A protein surface that mixes basic side chains, nonpolar patches and exposed backbone asks a binder to satisfy charge, shape and hydrogen bonding at once. The target here, a BolA family transcriptional regulator from Pleurocapsales, presented such a surface to an antibody Fv. All structures were computed, and every binding outcome is a prediction from a modeled interface rather than a measurement.

Target sequence: MISPEQVQTMIQERLSNAEVKVVGDGQHFEAIIISPDFVGKTRVKQHQIVYGALQSELASETIHALSLKTYTPEAWQANGQTV

Starting design: VH: EVQLVESGGGLVQPGGSLRLSCAASGFTLSDYIMNWVRQAPGKGLEWVGEIISYKKQSTTHYAESVKGRFTISRDDSKNSLYLQMNSLKTEDTAVYYCARQPMDYDDYGDEDEKSFPWGQGTTVTVSS VL: DIVMTQTPLSLSVTPGQPASISCKSSQSLLVSDGFTSLNWVLQKPGQSPQRLIYEASNRDSGVPDRFSGSGSGTDFTLKISRVEAEDVGVYYCMQTYFGLTFGQGTKLEIK

A model of the two together, with the target as the first chain:
């Protein structure tokens, strides 16, 4: 059973410029990811970057279900929310 | 032939709940971005929310005006999209459309895959 | 949220004359790969919406060539070179960068 902290660490290691917060119950996870690498990308392309970085864990079902909230640093600042 | 057929609209009192369906045919629903869009009487189009599928994964996003009250889901075995509406308000009165949005424009094999079809709409009236 | 602002909100045109509709977005709709996430949608009286233009300037299949879209970044224009009676309805610009958001609509009528 993988922990939210393990998922968070995987994302942070693979998306080196990202700020990442992951919550979940070991089966269903939600990740908030803030990265300058998302600048100039649509929501779909931002999500594809994250899922691409986790392709093997999603394919093997090490990570069963993962939903994403992705932001550029500017969009996150305008959002005003905390993780 | 691509078709989207909404159903489930009707009259409901404020505070009530209603579930809308969108039956898709002629394409696999999970290959596209699916949207709910509404139109209040005499008003313009307003986005309600989306569901985006990534193989076995999916994400949803909602307009601020419905966040926390509405939930979008899909049933792949029925190739159907749903909008669960809770805590309905009179301002939710509208025609509700489902619409299919291409996932990625750089993978357009044919005209159908890049098209943006809309259903005929289903009417929701929230009134006491 | 990306805000879309259309002008004018209403347009009354003599048949055969040109029409022009402006749309401005609160942020750039230009994707870094050169793609522009701006579309034009027409809703004819009593009908569901239908997309006319995607990627700012590309006509959908079956859309007459009297319709043309232009612009980039935040400023976009839809032009109808010679308005016909069948062109009546409400025109919306629609962004697809983050979700869908629409301009207020421009109602086109025949004089």
């Amino acid at each position: 059973m993988i922990s939210p902290e393990q998922v968070q660490t995987m994302i942070q290691e693979r998306l080196s410029n990202a700020e990442v917060k992951v919550v979940g119950d070991g089966q269903h996870f939600e990740a908030i990811i803030i990265s300058p690498d998302f600048v100039g990308k649509t929501r779909v392309k931002q999500h594809q970057i994250v899922y691409g970085a986790l392709q093997s864990e999603l394919a093997s079902e090490t990570i069963h279900a993962l939903s994403l909230k992705t932001y550029t640093p500017e969009a996150w600042q305008a959002n005003g929310q905390t993780v | 032939e691509v078709q989207l057929v909404e159903s489930g609209g009707g009259l409901v009192q404020p505070g009530g709940s209603l579930r809308l369906s969108c039956a898709a045919s002629g394409f696999t629903l999970s290959d596209y971005i699916m949207n709910w869009v509404r139109q209040a009487p005499g008003k313009g189009l307003e986005w309600v929310g989306e569901i985006i599928s990534y193989k076995k994964q999916s994400t949803t996003h909602y307009a601020e005006s419905v966040k926390g009250r509405f939930t979008i889901s899909r049933d792949d075995s029925k190739n159907s999209l749903y909008l669960q509406m809770n805590s309905l308000k009179t301002e939710d009165t509208a025609v509700y459309y489902c619409a299919r949005q291409p996932m990625d424009y750089d993978d357009y094999g044919d005209e159908d895959e890049k098209s943006f079809p809309w259903g005929q709409g289903t009417t929701v009236t929230v009134s006491s | 949220d990306i805000v879309m602002t259309q002008t004018p909100l209403s347009l009354s045109v003599t048949p055969g004359q040109p029409a022009s509709i402006s749309c401005k977005s609160s942020q750039s709709l230009l994707v870094s790969d050169g793609f522009t996430s701006l579309n034009w949608v027409l809703q004819k009286p009593g009908q569901s919406p239908q997309r006319l233009i995607y990627e700012a300037s590309n006509r959908d299949s079956g859309v007459p060539d009297r319709f043309s879209g232009s612009g980039s970044g935040t400023d976009f224009t839809l032009k109808i070179s010679r308005v016909e009676a069948e062109d009546v309805g409400v025109y919306y610009c629609m962004q697809t960068y983050f979700g869908l958001t629409f301009g207020q609509g421009t109602k086109l009528e025949i004089k």

Residues are numbered sequentially along each chain, not by an antibody convention. In the starting model, heavy CDR-H2 lay against the target helix bearing His47 and Tyr51 and the strand from Ala65 to Lys69. Light CDR-L1 and CDR-L3 met the start of that helix and the preceding loop, from target Gly40 to Gln46. Each round compared a variant with the working design, the best one up to that point.

## Round 1: heavy Gln57

When the mutation of heavy glutamine 57 to arginine was modeled, the complex was destabilized, and glutamine was kept. It had rested against target Tyr51, Leu58 and Ala65 while hydrogen bonding to the backbone of His64 and Leu66. The variant could not be placed reliably, but a long, charged arginine probably could not reproduce the fit of the amide.

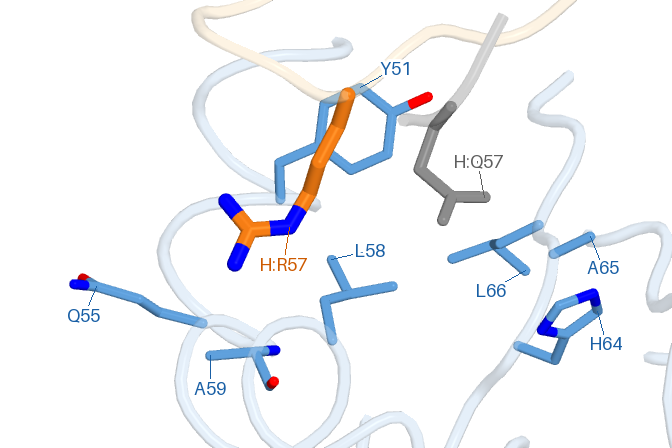
Heavy glutamine 57 (gray) to arginine (orange), with target residues in blue, including Tyr51, Leu58, His64 and Leu66. In every panel, a dashed line is a polar contact in that particular model; the text follows the consensus of the predictions, so the two can differ.

## Round 2: light Tyr97

Light tyrosine 97 to alanine was predicted to be neutral for binding and was not retained. Tyrosine had covered target Gly40, Lys41 and Thr42 and hydrogen bonded to the Lys41 backbone. Alanine kept the Thr42 contact and a main-chain hydrogen bond with target Arg43, although Arg43 lost its hydrogen bond to heavy His61 and its contact with light Phe98. The ring apparently added little on balance.

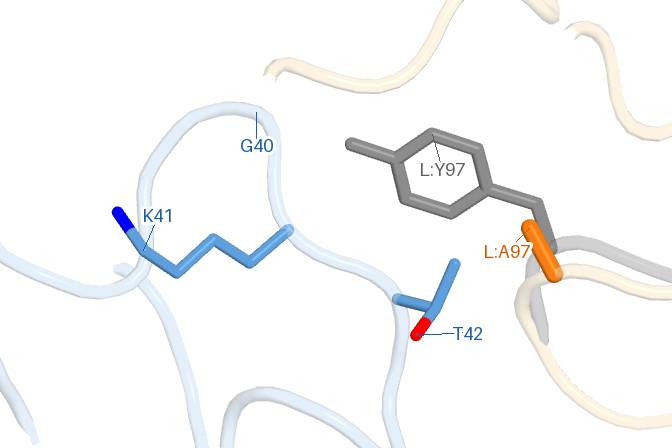
Light tyrosine 97 to alanine, with target Gly40, Lys41 and Thr42.

## Round 3: light Ala56

Applied to the working design, light alanine 56 to tyrosine was binding-neutral in the model and was set aside. Neither residue at this CDR-L2 position engaged the target consistently. The binder shifted, gaining contacts with target His47, Tyr71 and Ala75 while losing some with Arg43 and Gly40, changes that may have offset one another.

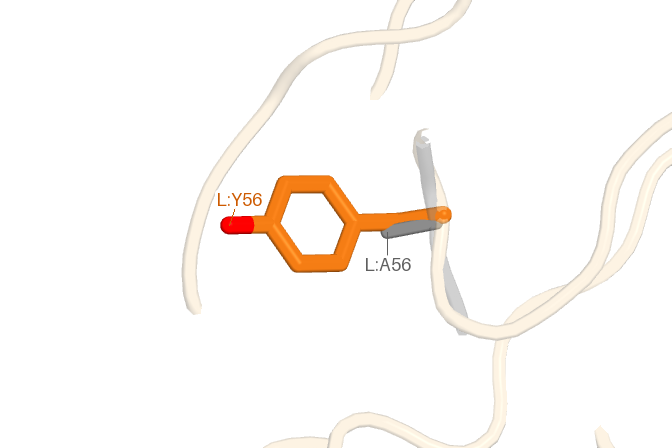
Light alanine 56 to tyrosine, with the earlier binder superposed on the new pose and no target residue near enough to draw.

## Round 4: heavy Glu50

With heavy glutamate 50 mutated to tyrosine, predicted binding worsened, so glutamate stayed. Its carboxylate had formed a salt bridge with target Arg43. No dependable structure emerged for the variant, but a neutral phenol cannot pair charges with arginine, which is a likely cause.

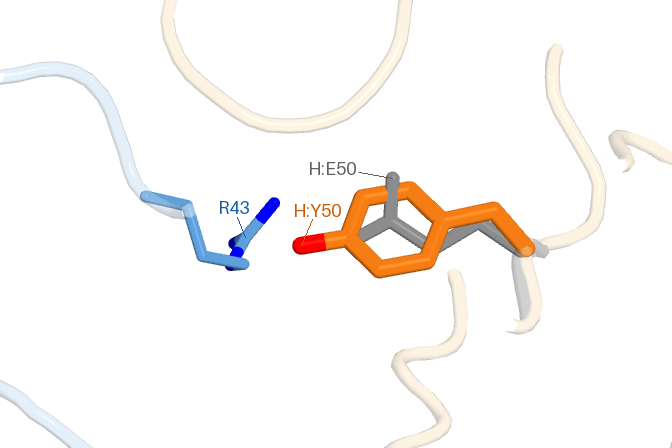
Heavy glutamate 50 to tyrosine beside target Arg43, with the variant superposed on the earlier pose.

## Round 5: heavy Gln57

Once heavy glutamine 57 was changed to glutamate, the Fv was expected to bind more loosely, and the mutation was dropped. The variant's placement was uncertain. Glutamate has nearly the shape of glutamine but lacks its hydrogen-bond donor, so it may have failed to satisfy the backbone at target His64 and Leu66 while bringing charge close to Leu58.

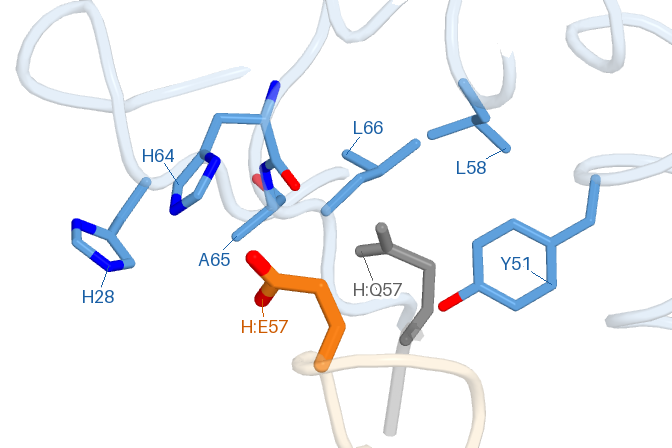
Heavy glutamine 57 to glutamate, superposed on the earlier pose, with target residues including Tyr51, Leu58, His64 and Leu66.

## Round 6: light Tyr97

The binder with light tyrosine 97 changed to histidine was predicted to underperform the working design, which remained the starting sequence. The model was too uncertain to show what became of the contacts with target Gly40 through Arg43. Since alanine had been tolerated, the penalty probably came from introducing the polar imidazole more than from removing tyrosine.

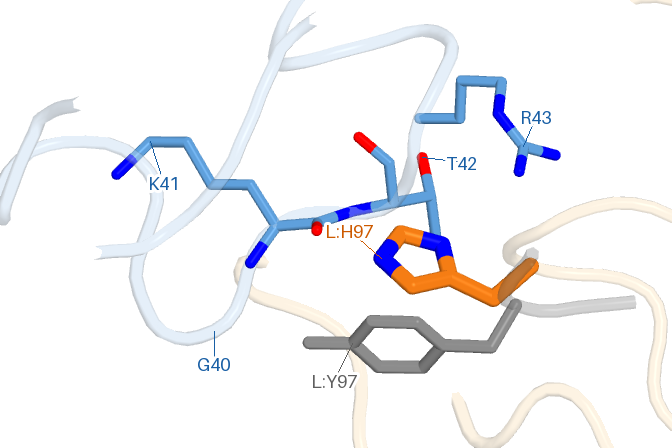
Light tyrosine 97 to histidine, superposed on the earlier pose, with target Gly40 through Arg43.

## Round 7: light Ser37 and Tyr97

When light serine 37 to phenylalanine and light tyrosine 97 to alanine were modeled together, the complex was stabilized, and both entered the working design. Ser37 had only grazed target Thr42, whereas phenylalanine packed against it. Ala97 gave up the tyrosine's side-chain contacts but kept the main-chain bond with target Arg43. Alanine alone had been neutral, which suggests a role for Phe37, although its ring was never tested alone and may have needed the vacated space.

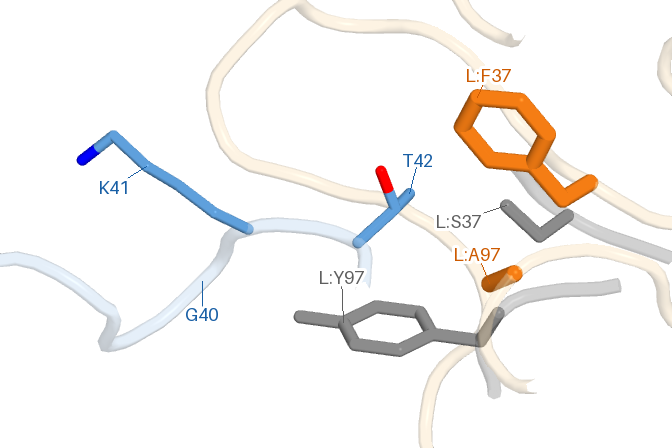
Light serine 37 to phenylalanine and tyrosine 97 to alanine, with target Gly40, Lys41 and Thr42.

## Round 8: heavy Tyr54

Heavy tyrosine 54 to arginine was evaluated, and its predicted effect on binding was unfavorable. In the working design, this CDR-H2 tyrosine leaned on target Tyr51. The variant gave no trustworthy geometry, but a flexible cation plausibly suited the helix face less well than an aromatic ring. Tyrosine was retained.

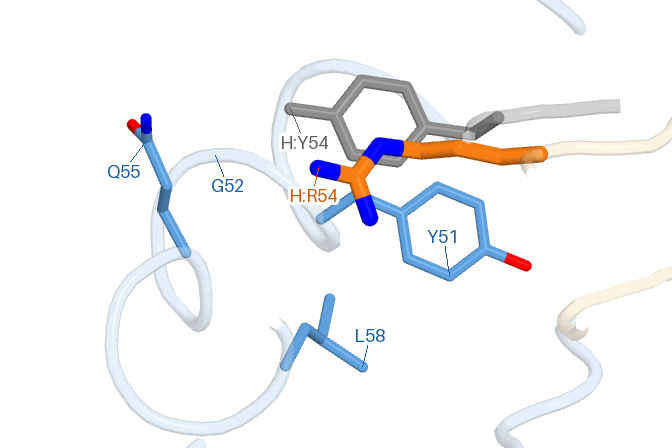
Heavy tyrosine 54 to arginine, with target Tyr51, Gly52, Gln55 and Leu58.

## Round 9: light Phe35

Applied to the working design, light phenylalanine 35 to lysine favored binding in the model and was carried forward. Neither side chain at this CDR-L1 position held a lasting contact with the target. Elsewhere, heavy Tyr54 regained packing and a hydrogen bond with target His47, the heavy Thr60 backbone bonded to target Lys69, and heavy Thr59 lost a bond to target Tyr51. These distant changes did not explain how lysine helped.

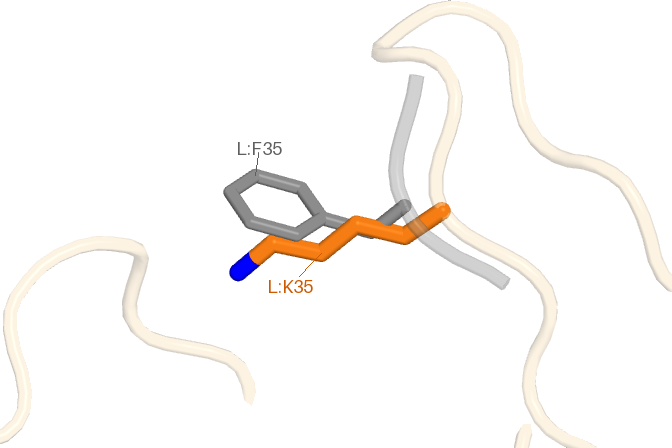
Light phenylalanine 35 to lysine, with no target residue near enough to draw.

## Round 10: heavy Pro102

With heavy proline 102 mutated to valine, predicted binding held, and proline was kept. This CDR-H3 position made no persistent target contact in either form. Nearby heavy Asp104 lost a hydrogen bond to target Thr42 and its contact with Val44, suggesting that neither contributed much.

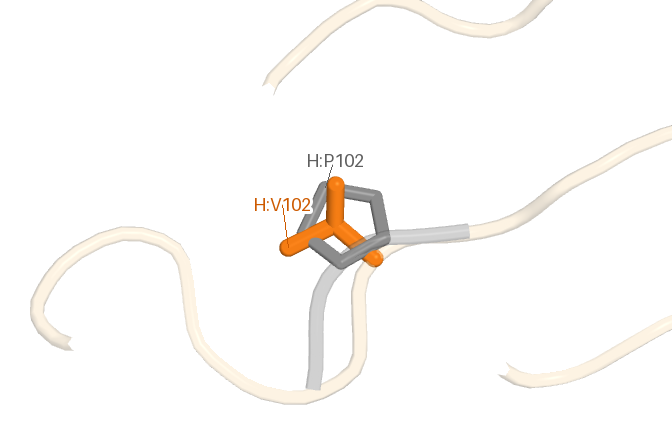
Heavy proline 102 to valine, with no target residue near enough to draw.

## Round 11: light Phe98

Once light phenylalanine 98 was changed to histidine, the Fv was predicted to bind far more loosely, and the variant was discarded. The CDR-L3 phenyl ring had spanned target Lys41, Thr42 and Arg43, whereas histidine reached only Thr42. Heavy Tyr54 also lost its hold on target His47. The smaller, more polar ring probably covered the aliphatic parts of this patch poorly.

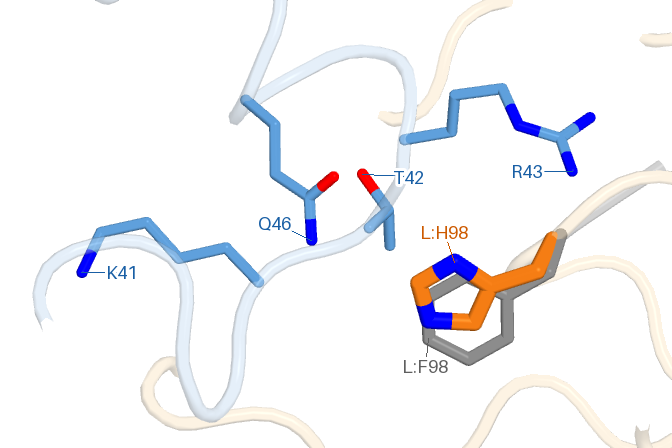
Light phenylalanine 98 to histidine, with target Lys41, Thr42, Arg43 and Gln46.

## Round 12: light Val31

The binder with light valine 31 changed to aspartate was predicted to outbind the working design and replaced it. Valine had rested on target Gly40, while aspartate formed a salt bridge with target Lys45. Light Asp33 also paired with Lys45, and light Ser32 hydrogen bonded to target Lys41, although heavy Tyr54 lost its contacts with target His47. A more acidic CDR-L1 appeared to complement these lysines.

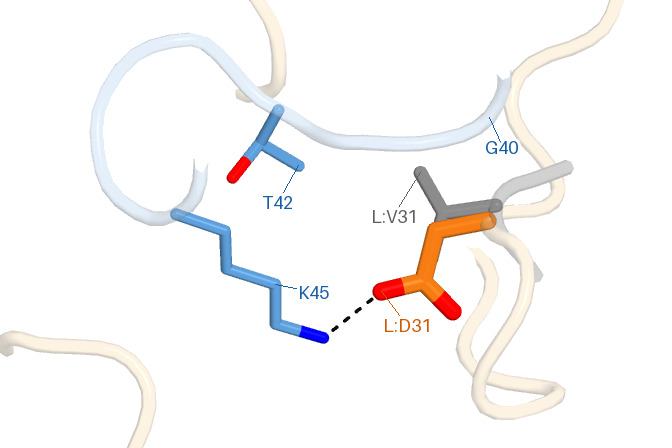
Light valine 31 to aspartate, with target Gly40, Thr42 and Lys45.

## Round 13: heavy Glu50

When heavy glutamate 50 to tyrosine was modeled in this newer background, the complex was strongly destabilized, and glutamate again stayed. The salt bridge with target Arg43 gave way to a hydrogen bond from tyrosine. That a polar contact survived so large a decline suggests that the charge mattered, though the bulk of the ring may also have hurt.

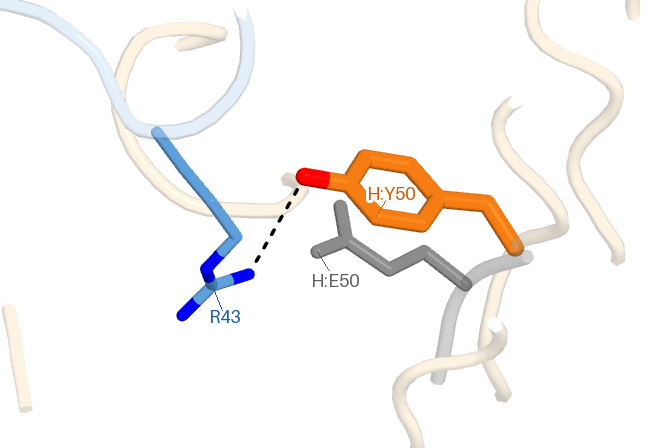
Heavy glutamate 50 to tyrosine, with target Arg43.

## Round 14: heavy Asp104

Heavy aspartate 104 to serine was evaluated, and its computed effect on binding was neutral, leaving the working design unchanged. Aspartate had hydrogen bonded to target Thr42 and lain against Lys45, while serine made no stable contact. Light Ser32 also lost its bond to target Lys41. New packing by heavy Tyr54, His61 and Met103, on target His47, Lys69 and Val44 respectively, may have compensated.

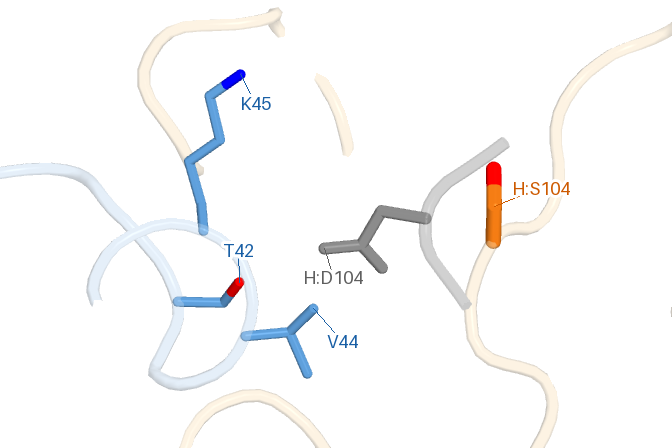
Heavy aspartate 104 to serine, with target Thr42, Val44 and Lys45.

## Round 15: heavy Lys55

Applied to the working design, heavy lysine 55 to aspartate was predicted to favor binding and was kept. Lysine had only brushed target Gln55, and aspartate had no regular partner. Heavy Tyr54 recovered its hydrogen bond and packing with target His47, heavy Thr59 exchanged a bond to the target Leu68 backbone for packing on that residue, and heavy Ile33 and Ile52 left target Val44. The benefit was presumably indirect, perhaps through the seating of CDR-H2.

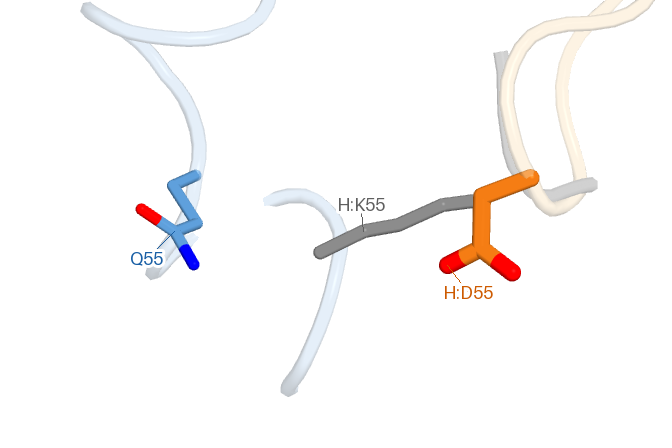
Heavy lysine 55 to aspartate, with target Gln55.

## Round 16: heavy Tyr54

With heavy tyrosine 54 mutated to isoleucine, modeled binding worsened, and the mutation was rejected. Isoleucine still touched target His47, Gln48 and Tyr51 but could not hydrogen bond to His47, and heavy Lys56 lost its salt bridge with target Glu61. Restored packing on target Val44 and a bond from heavy Thr59 to His47 did not make up the difference. Together with the arginine result, this suggested a preference for an aromatic ring bearing a hydroxyl.

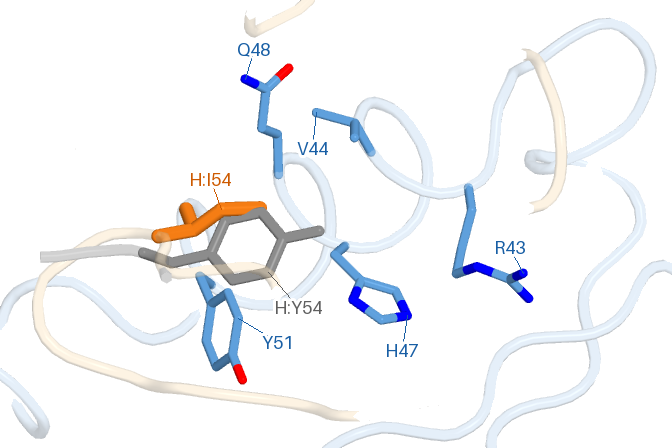
Heavy tyrosine 54 to isoleucine, with target residues including His47, Gln48 and Tyr51.

## Round 17: heavy Thr59

Once heavy threonine 59 was changed to lysine, the Fv was expected to bind much more loosely, so threonine remained. It had nestled against target His47, Ser67 and Leu68, whereas lysine reached to Tyr51 and the Leu66 backbone. Heavy Lys56, Gln57 and Thr60 lost their respective contacts with target Glu61, Ala65 and Lys69. The long, charged side chain probably disturbed the fit of CDR-H2 along the strand.

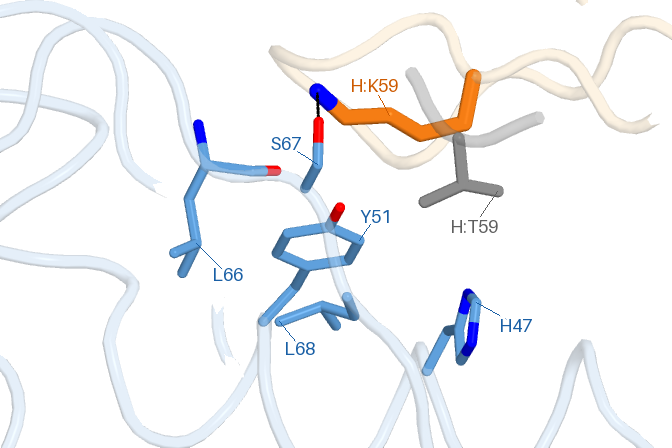
Heavy threonine 59 to lysine, with target His47, Tyr51 and Leu66 through Leu68.

## The final design

The best design was that of round 15, which was predicted to bind far better than the start. It carried heavy lysine 55 to aspartate and, in the light chain, valine 31 to aspartate, phenylalanine 35 to lysine, serine 37 to phenylalanine and tyrosine 97 to alanine. Its interface was modeled with confidence.

Final sequence: VH: EVQLVESGGGLVQPGGSLRLSCAASGFTLSDYIMNWVRQAPGKGLEWVGEIISYDKQSTTHYAESVKGRFTISRDDSKNSLYLQMNSLKTEDTAVYYCARQPMDYDDYGDEDEKSFPWGQGTTVTVSS VL: DIVMTQTPLSLSVTPGQPASISCKSSQSLLDSDGKTFLNWVLQKPGQSPQRLIYEASNRDSGVPDRFSGSGSGTDFTLKISRVEAEDVGVYYCMQTAFGLTFGQGTKLEIK

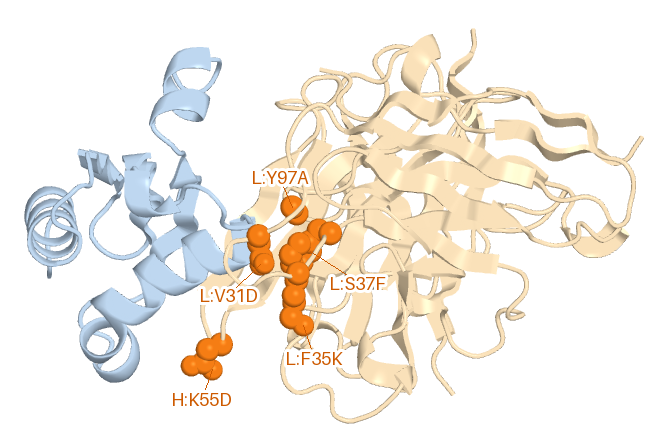
The final complex, with the target in pale blue, the binder in pale orange and the side chains that differ from the start as orange spheres.

## What the target asks of a binder

Around the basic start of the target helix, the predictions favored acidic partners and nonpolar rings. Heavy Glu50 paired with target Arg43, and an acidic CDR-L1 faced target Lys45, although only light Asp33 kept that salt bridge in the final model. Light Phe98 covered target Thr42 and Arg43, joined at Thr42 by light Phe37 in combination with a small Ala97.

Along the helix and strand, the predictions favored tyrosine at heavy 54, a neutral amide at heavy 57 to bond with the target backbone, and compact threonine at heavy 59, with heavy Lys56 opposite target Glu61. Light Lys35 and heavy Asp55 were preferred without any steady contact of their own, while the mutations tried in CDR-H3 and CDR-L2 made little difference. The models argued against trading the heavy Glu50 carboxylate for a bulky neutral ring, placing charge at heavy 54, 57 or 59, putting isoleucine at heavy 54, or introducing histidine at light 97 or 98.